Our target is an anti-anti-sigma factor from Couchioplanes caeruleus, or possibly one domain of it, and our binder is a nanobody of 125 residues.

The target sequence: MAGTNVGRQSPRPLVVTCVRRGGGRQRIRVIGDLDASAVAGFHAKVTPLVAPPARIVELDLVGVGFCDVAGGRELLMLRCQAARQQIRLDLVAAHPAVWFLLHLLDEQAWLLHPGQQ

The starting design: QVQLQESGGGLVQAGGSLRLSCAASGHINSDYVMGWFRQAPGKEREFVGAISLYSGRTSYADSVKDRFTISRDNAKNTVYLEMNNLKPEDTAVYYCAAVRAFRASYRTPSEYDYWGQGTQVTVSS

Folding the sequences together gives this model.
């Protein structure tokens, strides 16, 4: 029986840490690639952290070396979910490539929802 | 931190024009959105318009659309509000504000972190 290539790589888990800073403020740091394969894990780890009693969540993505469109859309969904719970979600740090993607995605949403007050 | 300073306010006749400037200094870059707000006596601060420092995309309140234009000069870290066909109801203190992008809304004053001191615009009949 001809064998299949056995050089499979294990997926690298996305690491999410949270430090509470008092007064309902907390900082979430994400380490690893935020791509289509990581979105479900990111969602499961982060959604409970972006919930009451939190009031201000600082999202630190400096440890995210790569983010694709699926990852970017997940970040936009998290922002909308936070806003619906009256939680301020601040993106406090990210690589320039991540900012570029988010500006691109956010400006499409901005055009479609200019007066949502 | 970001510091903002408005200039260019004054008294103008109805139908006239004014150009406001907002000079930004400190830790500001293209990841910021800059907004213009105004507050008439006895009223709450209201959204006038905003501009992305990343793309130059703008958004305006319906009441000023087609009369006001926001522009930027990234080399000078300055944004401008060109106000045309001014009306007495445009009389207010005008404020420049800034916040990092990735906000659910850029139309709400509480979303903005940095504010200028304001400049008075008075439009006489």
């Amino acid at each position: 029986m001809a064998g299949t290539n056995v050089g499979r790589q294990s997926p690298r888990p996305l690491v999410v840490t949270c430090v509470r800073r008092g007064g309902g403020r907390q900082r979430i740091r994400v380490i690893g690639d935020l791509d289509a394969s990581a979105v479900a894990g990111f969602h499961a780890k982060v959604t409970p952290l972006v919930a009451p009693p939190a009031r201000i969540v600082e999202l630190d993505l400096v440890g995210v070396g790569f983010c694709d469109v699926a990852g970017g859309r997940e970040l936009l969904m998290l922002r909308c979910q936070a806003a619906r719970q009256q939680i301020r979600l601040d993106l406090v740090a990210a690589h320039p490539a991540v900012w570029f993607l988010l500006h691109l995605l956010d400006e499409q949403a901005w055009l479609l929802h200019p007066g949502q007050q | 931190q970001v510091q903002l300073q408005e200039s260019g306010g004054g008294l103008v006749q109805a139908g006239g024009s004014l150009r406001l400037s907002c000079a930004a200094s400190g830790h500001i870059n293209s990841d910021y959105v800059m907004g213009w707000f105004r507050q008439a006596p006895g009223k709450e601060r209201e959204f006038v318009g905003a501009i992305s420092l990343y793309s130059g995309r703008t958004s305006y309140a319906d009441s000023v659309k087609d009369r006001f234009t926001i522009s930027r000069d990234n080399a000078k870290n300055t944004v401008y509000l060109e106000m045309n066909n001014l009306k007495p109801e445009d009389t207010a203190v005008y404020y420049c504000a800034a916040v990092r992008a990735f906000r659910a809304s850029y139309r709400t004053p509480s979303e903005y972190d940095y504010w200028g001191q304001g400049t008075q615009v008075t439009v006489s009949s």

Every structure and outcome we will look at is a model's prediction, and none is an experimental measurement. Numbering runs sequentially along each chain, without any antibody scheme.

The nanobody meets the target with all three CDR loops. From CDR3, F102 sits among the target's L75, L76, R79, L89, L91 and L102. Its neighbour R103 hydrogen-bonds to the backbone of target L89 and forms a salt bridge with target D90, while binder D113 pairs with target R88. CDR1 and CDR2 face a helical stretch, where binder D31 and Y54 meet target H103, and binder S52 and S59 rest on target W110.

## Mutant 1: R57Y

We compare R57Y with the starting design, and its predicted binding is worse. In CDR2, the arginine only grazes target E107, W110 and L111, whereas tyrosine packs against the first two. But binder R107 loses touch with target P114, and giving up a positive charge beside a glutamate may also cost something.

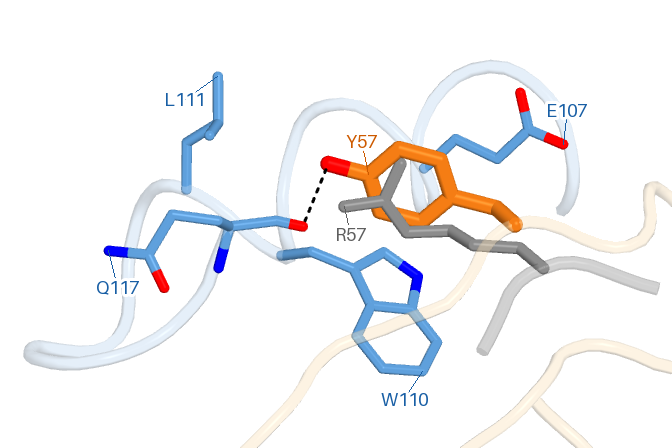
R57Y near target E107, W110 and L111, with the old side chain gray, the new one orange and target residues blue. In every panel, a dashed line is a polar contact in that particular model; some don't hold up in repeat predictions, and the text doesn't count them.

## Mutant 2: S52M+F102W+A104M

Introducing S52M+F102W+A104M is predicted to lower binding sharply. All three side chains grow: one against target W110, one among the target's leucines, and one near target R79 and A83. No reliable pose emerges. Crowding is plausible, but we cannot single out a substitution.

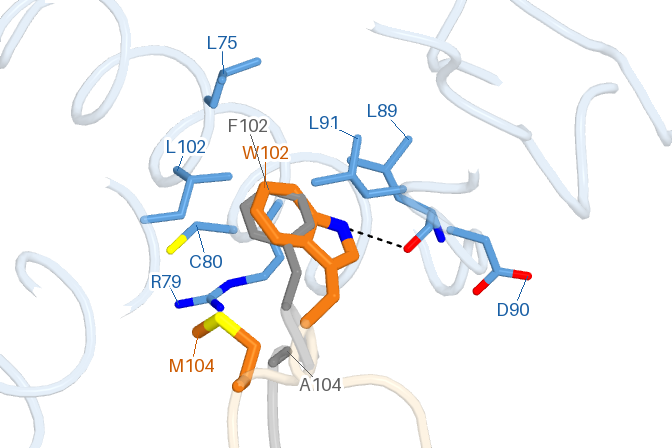
F102W and A104M with target L75, R79, L89, L91 and L102.

## Mutant 3: R100N

For R100N, computed binding worsens greatly. This CDR3 arginine only brushes target L91 and V92, yet with asparagine the model cannot place the nanobody confidently. Such light contacts do not explain the loss.

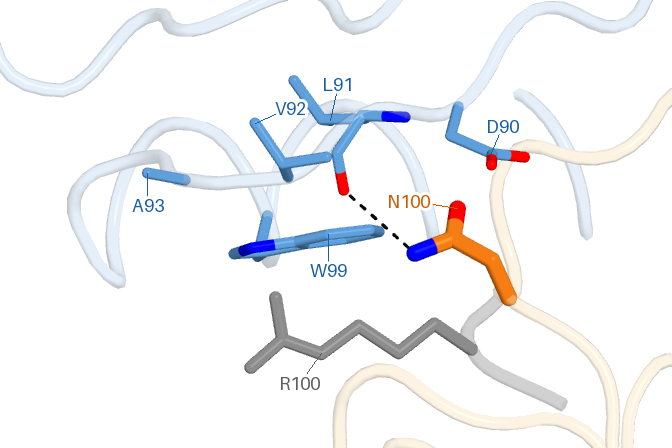
R100N beside target D90, L91, V92 and W99.

## Mutant 4: V33M

Set against the best design so far, V33M is predicted to bind far worse. The CDR1 valine makes only glancing contact with target W110. The methionine mutant has no dependable pose, so the cause stays open.

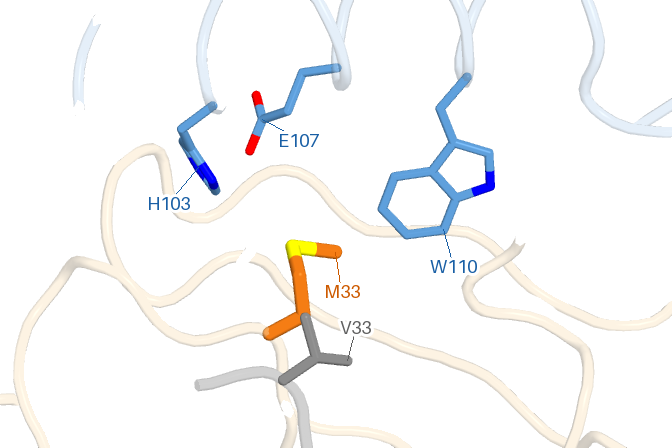
V33M near target H103, E107 and W110.

## Mutant 5: S105H

Introducing S105H is expected to lower binding. The CDR3 serine hydrogen-bonds to Q117, the target's last residue. A bulkier imidazole may be unable to reproduce that bond, though the pose is too uncertain to tell.

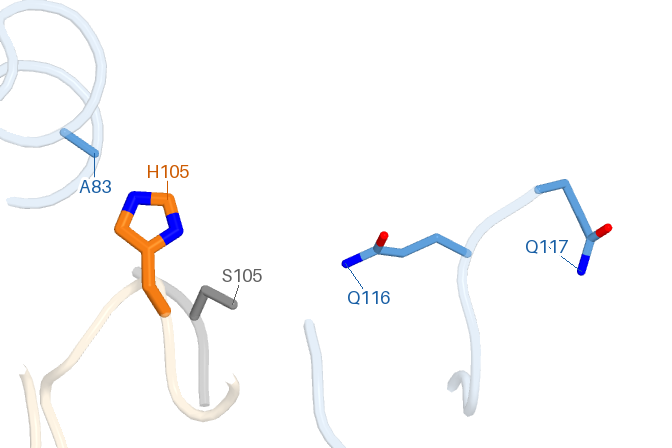
S105H with target A83, Q116 and Q117.

## Mutant 6: S59K+V99E+T108Y

With S59K+V99E+T108Y, modelled binding worsens greatly. Binder S59 rests on target W110, binder T108 hydrogen-bonds to target Q117, and binder V99 has no lasting contact. Two new charges and a large ring arrive together, and without a trustworthy pose we cannot separate their effects.

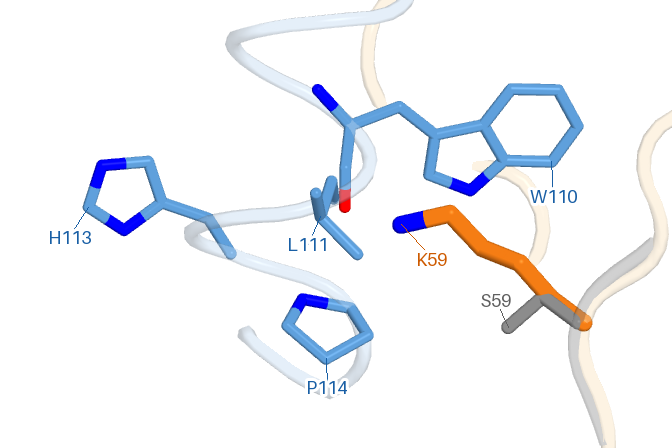
S59K, laid onto the earlier design's pose, near target W110, L111 and P114.

## Mutant 7: Y54F

Next to the best design so far, Y54F has about the same predicted binding. Without its hydroxyl, this CDR2 ring still packs on target F100 and H103, and adds target L104. Binder R57 gains a salt bridge to target E107, while binder R107 leaves target P114. The hydroxyl appears dispensable, and we keep the starting design.

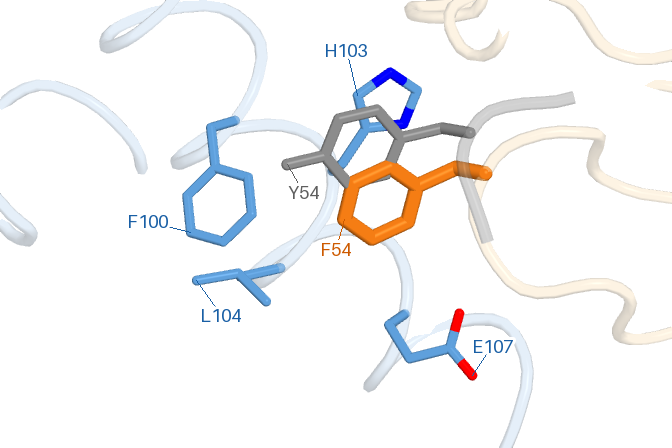
Y54F against target F100, H103 and L104.

## Mutant 8: R103Y

Introducing R103Y is predicted to weaken binding severely, and the pose becomes uncertain. The arginine bonds to the backbone of target L89 and pairs with target D90, while its own backbone bonds to target R79. Tyrosine cannot form that salt bridge, which probably outweighs any relief from repulsion by nearby target R88.

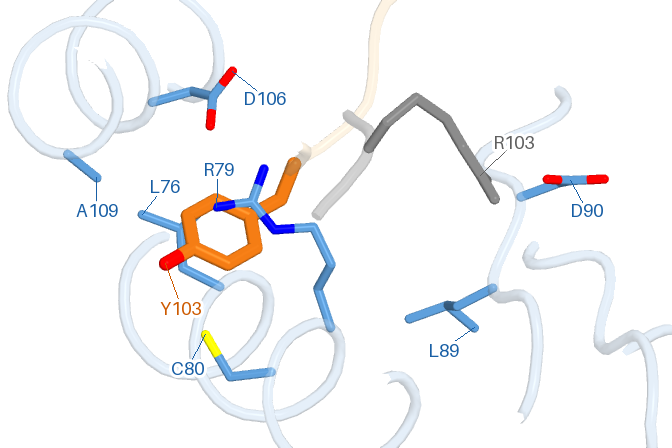
R103Y, laid onto the earlier design's pose, near target R79, L89 and D90.

## Mutant 9: F102M

For F102M, computed binding falls a long way, and no convincing pose remains. Methionine is hydrophobic too, but it is flexible and lacks a flat face. This suggests that the target's leucine-rich pocket favors the shape of a phenyl ring.

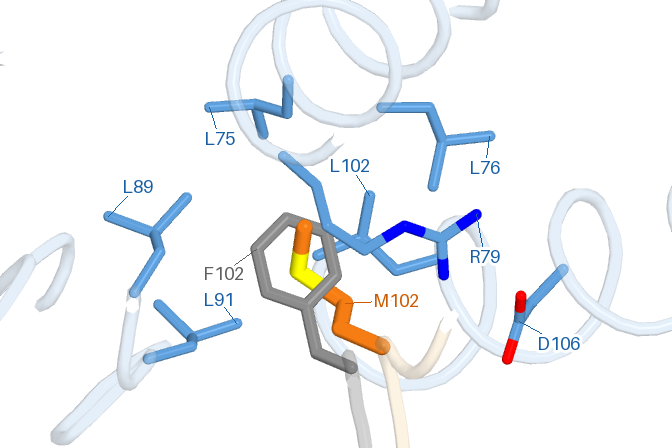
F102M among target L75, L76, R79, L89, L91 and L102.

## Mutant 10: D31N+V33Y+R107E

Compared with the best design so far, D31N+V33Y+R107E is predicted to bind better. Binder N31 keeps the hydrogen bond to target H103 and adds packing on target W99. Binder Y33 leans on target W110, which valine hardly reached. The new glutamate gives up arginine's contact with target P114.

Elsewhere, binder R57 forms a salt bridge with target E107, and binder R100 engages target D90 and V92. We cannot divide the credit from this comparison, and we carry all three substitutions forward.

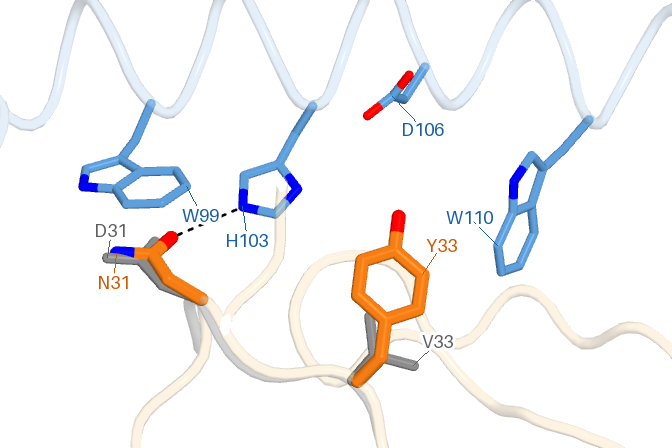
D31N and V33Y with target W99, H103 and W110.

## Mutant 11: N31D

Introducing N31D is expected to lower binding sharply. Aspartate only skims target W99 and H103, and binder R100 loses target D90 and V92. This reversal isolates position 31: in this background, a neutral amide seems to suit the spot beside the tryptophan better than a charged carboxylate.

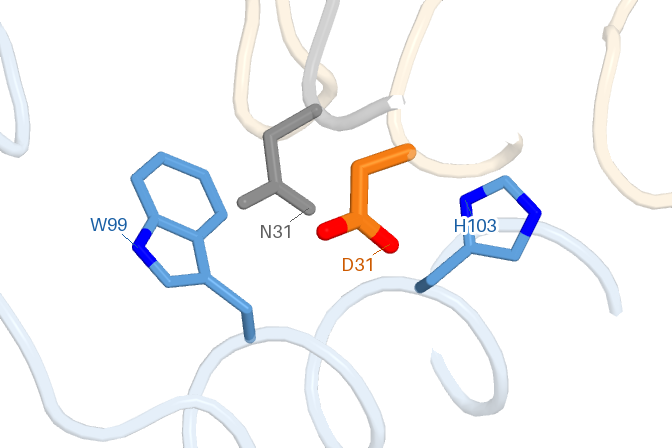
N31D beside target W99 and H103.

## Mutant 12: Y33L+R57W+R103Q

With Y33L+R57W+R103Q, predicted binding worsens greatly. The mutant removes a ring from beside target W110, along with the arginines that pair with target E107 and D90. Losing both salt bridges is a plausible cause, but we have no firm pose to check.

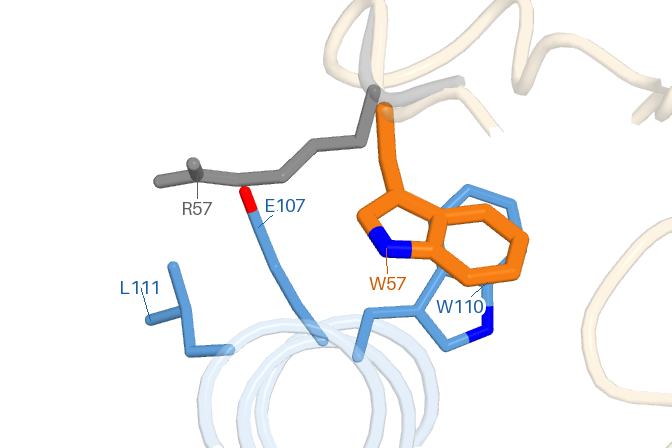
R57W, laid onto the earlier design's pose, near target E107, W110 and L111.

## Mutant 13: S30N+Y54R+F102A

Against the best design so far, S30N+Y54R+F102A comes out far worse in modelled binding, with no settled pose. Binder S30 scarcely meets target H103, but the other substitutions remove rings from target F100 and the leucine pocket. Alanine could hardly fill that pocket, although its effect is not isolated here.

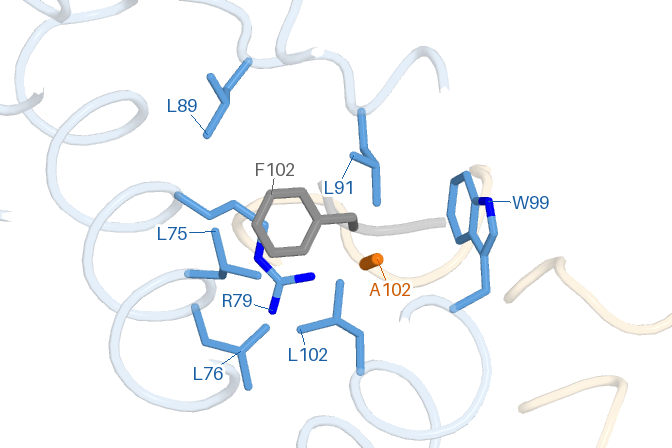
F102A among target L75, L76, L89, L91 and L102.

## Mutant 14: Y33N

Introducing Y33N is predicted to raise binding, even though asparagine makes much less contact with target W110. The gains appear in CDR3: F102 reaches target W99, and Y106 packs on target P114 and bonds to the backbone of target G115. Binder R103 stops packing on target R88. Perhaps asparagine lets the neighbouring loop settle differently. We keep it, alongside N31 and E107 in the binder.

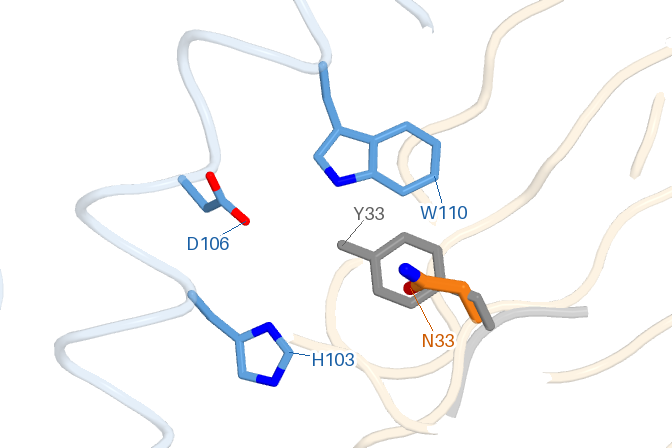
Y33N near target H103, D106 and W110.

## Mutant 15: N31D+Y54F+R100S

For N31D+Y54F+R100S, computed binding worsens. This time binder D31 keeps its contacts, as does F54. Serine, however, loses the arginine's hold on target D90 and V92, and binder F102 slips off target L75 and L76. New backbone hydrogen bonds to target H103 and R79 apparently fail to compensate. The lost salt bridge is a suspect, but the substitutions come together.

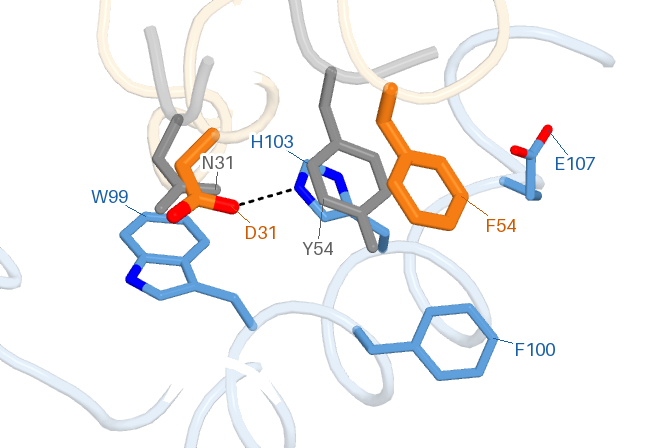
Y54F and N31D with target W99, F100 and H103.

## Mutant 16: Y54D+S59F+R100N

Compared with the best design so far, Y54D+S59F+R100N is predicted to bind far worse, and the pose moves. Binder D54 bonds to target H103 but abandons target F100. Binder F59 makes less contact with target W110 than serine did. Binder N100 bonds to the backbone of target L91 but cannot form a salt bridge with target D90. The new hydrogen bonds seem a poor trade for that packing and charge pairing.

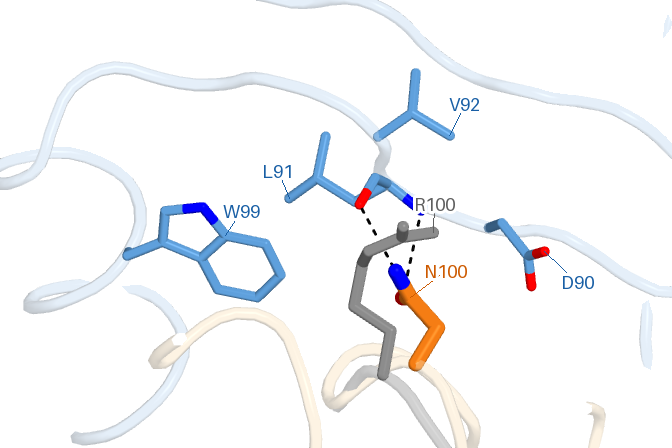
R100N beside target D90, L91, V92 and W99.

## What this target wants

The best design overall is mutant 14, which differs from the start by D31N+V33N+R107E. Its predicted binding is far better than the start's, and the modelled interface is moderately confident.

The final sequence: QVQLQESGGGLVQAGGSLRLSCAASGHINSNYNMGWFRQAPGKEREFVGAISLYSGRTSYADSVKDRFTISRDNAKNTVYLEMNNLKPEDTAVYYCAAVRAFRASYETPSEYDYWGQGTQVTVSS

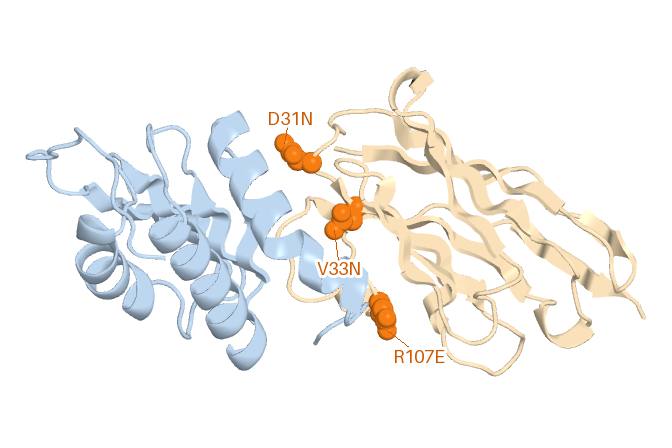
The whole final complex, with the target pale blue, the binder pale orange and the side chains that differ from the start as orange spheres.

The predictions favor phenylalanine at binder position 102, filling the pocket around target L75, L76, L91 and L102. They favor arginines at binder positions 100 and 103, facing target D90, and at 57, facing target E107. Binder position 54 wants an aromatic ring against target F100 and H103, with or without a hydroxyl.

Asparagine is preferred at binder position 31, beside target W99 and H103, and at 33, where more contact with target W110 is not the better choice. The serines at binder positions 52 and 59 seem worth keeping against that tryptophan, though neither is varied alone.

The predictions argue against methionine at binder position 33 or 102, histidine at 105, a negative charge at 31, and replacing the arginines that face the target's acidic residues.